# An antibody Fv against an Acidaminococcaceae transcriptional repressor

The target was a transcriptional repressor from Acidaminococcaceae, possibly a single domain of it. All structures, and all verdicts on whether binding rose or fell, came from computation rather than measurement.

Target sequence: MLTKEQLADFLHKNGYKATPQRLAVYECLAQTQEHPTAEMLYERLLPSYPSMSFSTVYKTMDMLHRLNLVKRINAGEESFRYDADTGAHEHICCTKCGRVEDLRLDLALVRKEAGSKSQYDVQSQELYLYGVCPACKMKK

Starting Fv, numbered sequentially along each chain: VH: EVQLVESGGGLMRPGGSLKLSCAASGFDDDDDKMSWVRQTPEKRLEWVAYIKLNKNEIYYADTEKGRFTISRDNAKNTLYLQLSSLKIEDTAMYYCVREDPPPVLELYWGQGTSVTVSS VL: DIKMTQSPSSMYASLGERVTFTCKASQDIKKKVSWFQQRPGKSPKTLIYRSRFLSDGVPSRFSGSGSGQDYSLTISSLEYEDMGVYFCLQQRKKPLTFGGGTKLELK

Predicted starting complex, target first:
């Protein structure tokens, strides 16, 4: 994860303006272990940034995802969640409550097999896992 | 600053043709939909057509029944609407509208260009 | 096509009053609703998108709410500059369809 100053430098080097609103959006995401939606980030930012628009929050997240500074997690039905930790880890989503949790899975063999079968130089992958979380399994 | 400026309207007789233009500026991305919306003399707003930036998706409202053609010049950042076989009921103010892609869906309106069809 | 119904077609209010506009869709539109203001002689201006989000530069006295088929736009304290016609639009299904509008006039 980047500091505020590192992000500003990165944006400038990539031809983007490092506006206070863009920096605030990233900082808000980076300070949580949750996997918020753009709408959740917007709601959290409004008290401190009353002029913040949802459009700005979403477009900032989309830009950061395109720059590989954040991960975008598909929680189904275009309900994206975001993670500022771009390290090698996966996510699992609860189909009952929408909770998203981190997993550490070793996917080296999967990448190796994909390269062998396709003869591609595999450069990236995304793994989406869906299930019922322990709390939702215990309800009823 | 986001701007949408329409031109090309005028007075026409039934059966005539016009080509409307919309010059767009101040937008930072290229993935939005561009539309034509008209407002009748009765002040009803009617969606006419849209085109996506990549030109792979075009949609027309059924009310024009194949008489209009929407097109786009991405190099000039300009949207067009070719109006053909004009009818009196096509009399309206024609607006250029830009729509951000899902999930945002924010709309931006031009200032409009007037089309009057009368005999 | 999805029908959008706005009523009444006009209303009168005094400065400082709370004003609420309503819009009903013929089916669930999943909050894909925009609200616009059209001042006399001007083009429409977007106030609210996605049912509740303010467009840039729109005063905070405007708010939007609703779900399913029923949506509203509220002005918390009416100002003179708020006079005009207010329209809703559904963006759930093509063709995009507009409400008939509600004209707001000063008492």

The starting design sat against a helical face of the target. In CDR-H3, heavy P103 and V104 rested on target Y58, with V104 also touching target S55, while heavy D100 formed a salt bridge with target K59. In CDR-L2, light R50 and R52 paired with target E39 and E43, and light F53 lay against target E39, Y42 and F54. Light Y49 and D56 added hydrogen bonds. This design was the first template, the best so far on which each variant was built.

## Variant 1

Heavy D28E, heavy V104F and light R50K ranked far below the template. No reliable pose emerged, so the new contacts were unknown. Heavy D28 had made no lasting contact, but the other replacements enlarged the side chain on target S55 and Y58 and shortened the one paired with target E39.

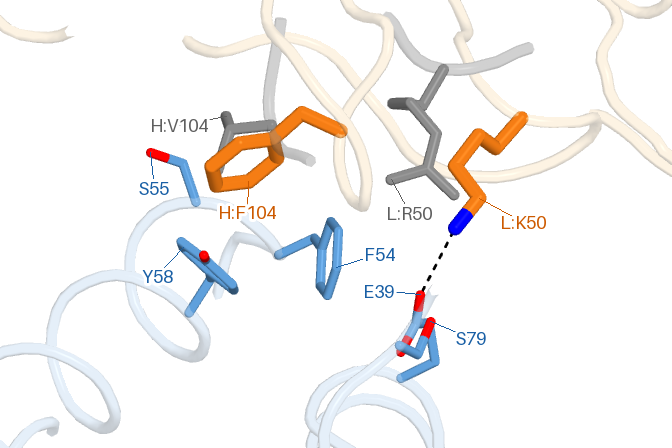
Heavy V104F and light R50K near target E39, F54, S55 and Y58, with old side chains gray, new ones orange and target residues blue. Here and below, any dashes link polar atoms that lie close in one sampled model; the text goes by what most predictions agree on, which may be fewer bonds.

## Variant 2

The modelled interaction weakened with heavy D29Y, heavy D100N and light F53Y, and the placement was uncertain. Heavy D29 had only grazed target K59. Asparagine at heavy 100 removed the charge that paired with that lysine, and tyrosine at light 53 added a hydroxyl to a packing ring. Either might have contributed.

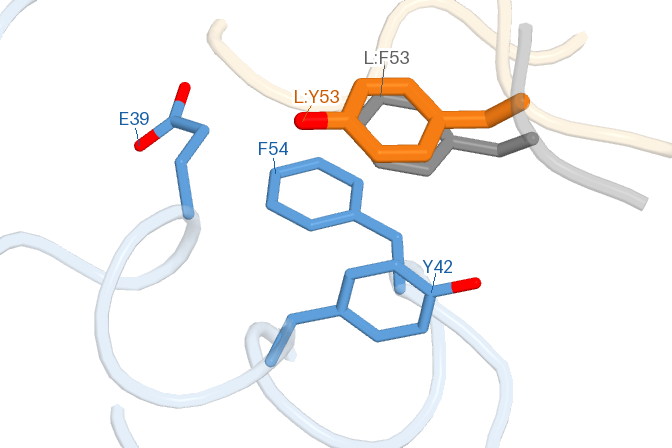
Light F53Y beside target E39, Y42 and F54.

## Variant 3

Heavy K52R, P103G and V104F ranked higher and became the template. Heavy F104 covered target F54 and K59 as well as S55 and Y58, and the backbones of heavy G103 and F104 hydrogen-bonded to target Y58. Glycine's flexibility may have helped seat the larger ring. Heavy R52, unlike the lysine before it, reached target E78, though it also approached the like-charged target R72.

The pose shifted, pairing heavy D30 with target R66 and heavy K33 with target E78. The heavy D100 salt bridge and light Y49 hydrogen bond were lost.

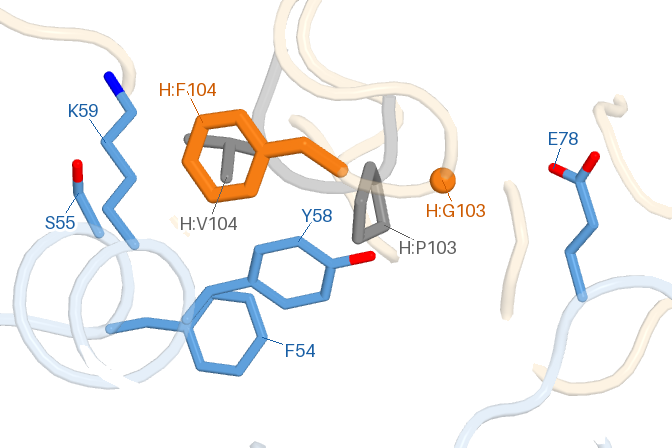
Heavy V104F and P103G with target F54, S55, Y58, K59 and E78.

## Variant 4

Heavy D28E, heavy L107P and light R50K ranked much lower, without a dependable pose. Only light R50 had held steady contacts, bridging to target E39 and leaning on target F54. Those contacts alone did not establish the cause.

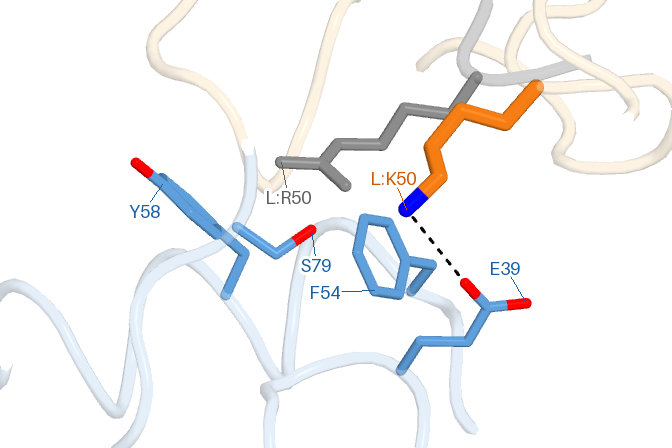
Light R50K near target E39, F54, Y58 and S79.

## Variant 5

With heavy D30N, light Y49W and light R50K, the modelled interaction was far weaker and the Fv could not be placed with confidence. Asparagine removed the charge facing target R66. Tryptophan may have crowded target F54, where light Y49 and R50 had both rested.

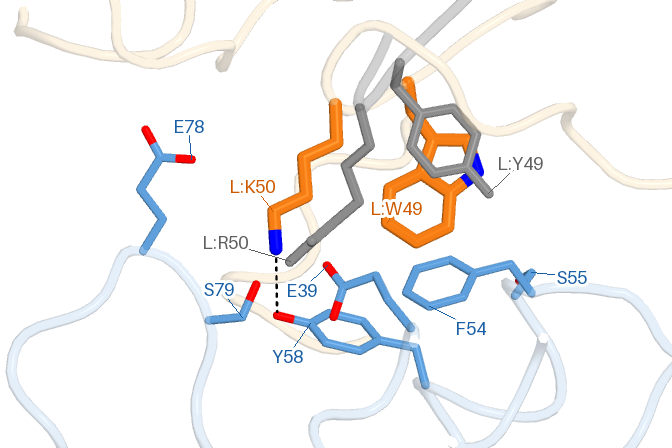
Light R50K and Y49W near target E39, F54, S55 and Y58.

## Variant 6

Heavy D30E, light R52K and light F53L ranked lower. Heavy E30 kept the salt bridge to target R66, but light K52 lost target E43, perhaps for lack of arginine's reach. Light L53 retained target F54 but not Y42, suggesting that the broad ring spanned this surface better. The bridge from heavy R52 to target E78 also disappeared.

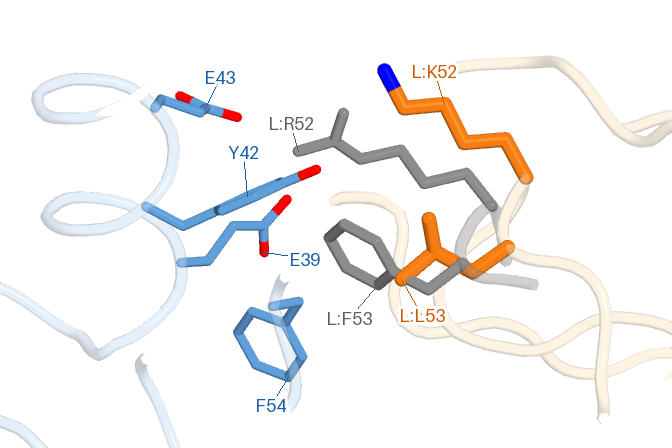
Light F53L and R52K with target E39, Y42, E43 and F54.

## Variant 7

A steep drop in rank followed heavy F104V, light R52V and light F53P, with no trustworthy pose. Together they removed both phenylalanines touching target F54 and the charge paired with target E43, plausibly too much to lose at once.

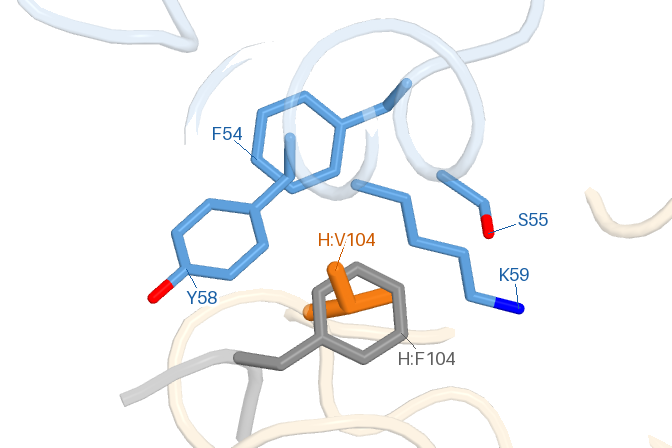
Heavy F104V beside target F54, S55, Y58 and K59.

## Variant 8

Heavy K33Y, D100E and F104V weakened the modelled interaction. The pose moved, and the longer heavy E100 formed a salt bridge with target K59, which aspartate had only brushed. However, heavy V104 touched just target S55 and Y58, neutral heavy Y33 lost target E78, and the bridges from heavy D30 and R52 broke. The new ion pair apparently could not compensate.

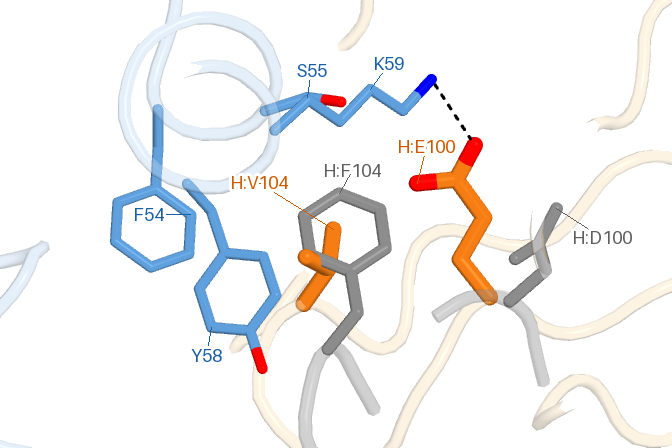
Heavy F104V and D100E with target F54, S55, Y58 and K59.

## Variant 9

Light Y49G, R52F and K93R ranked far lower and gave no settled pose. Light K93 had scarcely met target E77, so the likelier costs were removing a ring from target F54 and a positive partner from target E43.

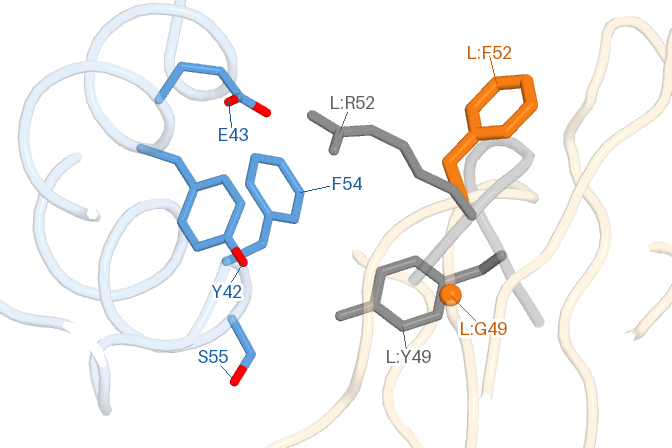
Light Y49G and R52F near target Y42, E43, F54 and S55.

## Variant 10

The modelled interaction fell sharply with heavy D30E, heavy R52K and light Y49G, leaving the pose unresolved. The heavy replacements preserved the charges facing target R66 and E78 but altered their reach. Glycine again removed the light Y49 ring from target F54.

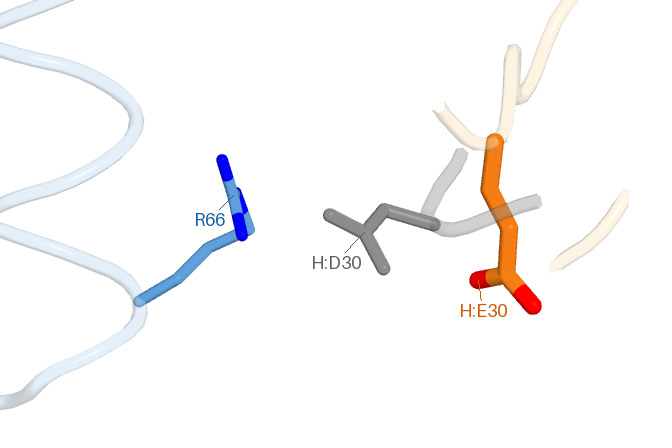
Heavy D30E near target R66, with the variant laid onto the template's pose.

## Variant 11

Heavy D29S, light I29V and light R50K ranked higher and were carried forward. Light K50 kept the salt bridge to target E39, so lysine could serve here despite appearing in earlier losing variants. Heavy S29 newly skimmed target D62 and R66, and light V29, like the isoleucine, made no stable contact.

As the pose shifted, heavy F104 gained target A38 and F80, and heavy E106 hydrogen-bonded to target Y58. The heavy D30 bridge and heavy G103 hydrogen bond were lost, but so was an unfavorable approach of heavy E57 to target E78. Removing an acid near target D62 may also have helped, though no replacement was isolated.

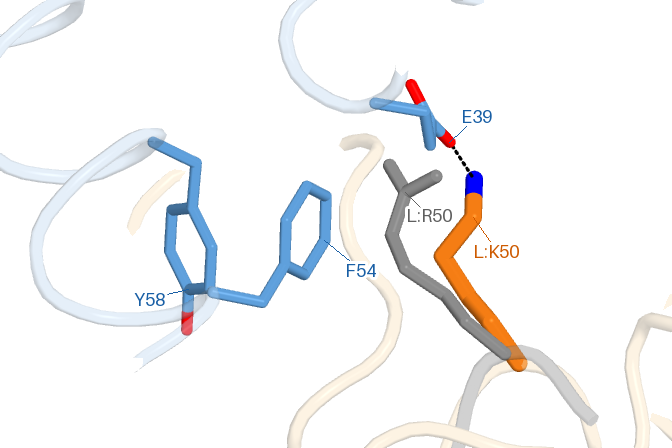
Light R50K with target E39, F54 and Y58.

## Variant 12

Heavy D28E, heavy L107P and light K94L strengthened the modelled interaction, giving a new template. Local contacts did not explain it: heavy E28 gave up the salt bridge and backbone hydrogen bond that D28 had by then formed with target R66, and the other two positions stayed out of steady contact.

Proline may have reshaped CDR-H3. Heavy P101 now met target K59, and heavy P102 touched target F80 and hydrogen-bonded through its backbone to target Y58, while the recent gains at heavy F104 and E106 lapsed. Both heavy replacements had appeared in variant 4, so their effect seemed to depend on context.

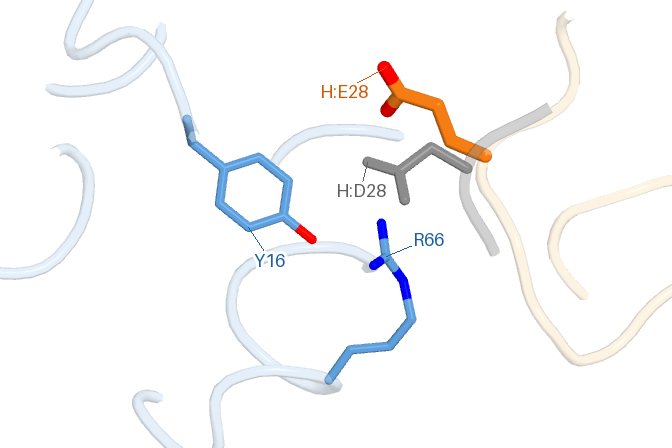
Heavy D28E near target Y16 and R66.

## Variant 13

Light Y49D, R52K and R92K ranked far below the template, with no convincing pose. Aspartate put a charge where tyrosine had lain against the nonpolar target F54. The lysines shortened the partners of target E43 and E77.

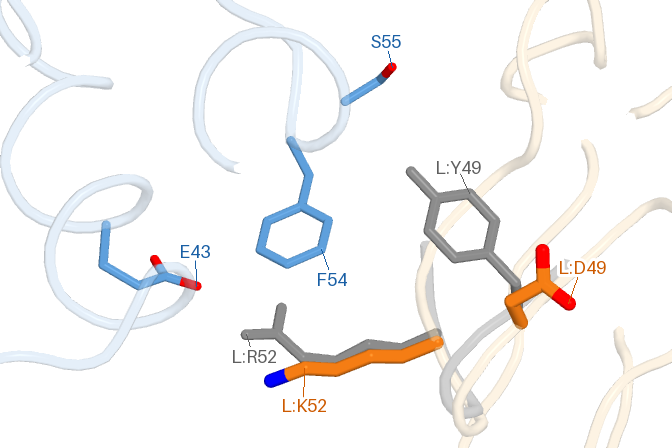
Light R52K and Y49D near target E43, F54 and S55, with the variant laid onto the template's pose.

## Variant 14

Heavy P102I, light F53P and light R92Y made the modelled interaction much weaker, and the placement was unreliable. Isoleucine may have loosened the loop at target Y58 and F80. Proline removed the ring spanning target E39, Y42 and F54, and tyrosine could not form a salt bridge with target E77.

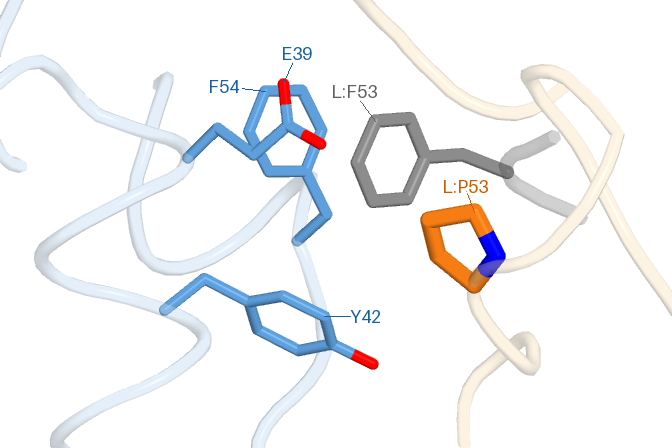
Light F53P beside target E39, Y42 and F54.

## The best design and what the target wanted

Variant 12 was the best overall and ranked far above the start, with a moderately confident predicted interface. It carried heavy D28E, D29S, K52R, P103G, V104F and L107P, and light I29V, R50K and K94L.

Final sequence: VH: EVQLVESGGGLMRPGGSLKLSCAASGFESDDDKMSWVRQTPEKRLEWVAYIRLNKNEIYYADTEKGRFTISRDNAKNTLYLQLSSLKIEDTAMYYCVREDPPGFLEPYWGQGTSVTVSS VL: DIKMTQSPSSMYASLGERVTFTCKASQDVKKKVSWFQQRPGKSPKTLIYKSRFLSDGVPSRFSGSGSGQDYSLTISSLEYEDMGVYFCLQQRKLPLTFGGGTKLELK

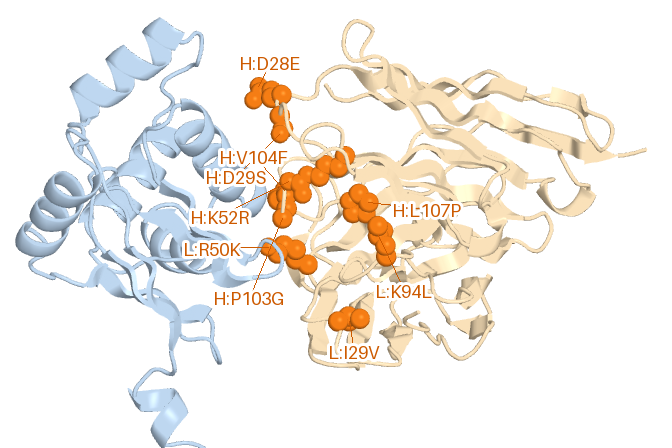
The whole final complex, with the target pale blue, the binder pale orange and side chains that differ from the start as orange spheres.

The predictions favored an aromatic core around target F54 and Y58. Heavy F104 covered both, light Y49 and F53 flanked target F54, and heavy P101, P102 and G103 held the loop against target Y58, the latter two through backbone hydrogen bonds.

Around this core, they favored positive side chains facing the target's glutamates: light K50 or R50 for E39, light R52 for E43, light K30, K32 and R92 for E77, and heavy K33 and R52 for E78. Salt bridges to target K59 and R66 appeared dispensable.

The changes to avoid were shrinking heavy F104, removing the charge of heavy K33, and replacing light Y49, R52, F53 or R92, even conservatively. Every variant that did so ranked lower, although each carried several replacements, so the cost at any one position remained an inference.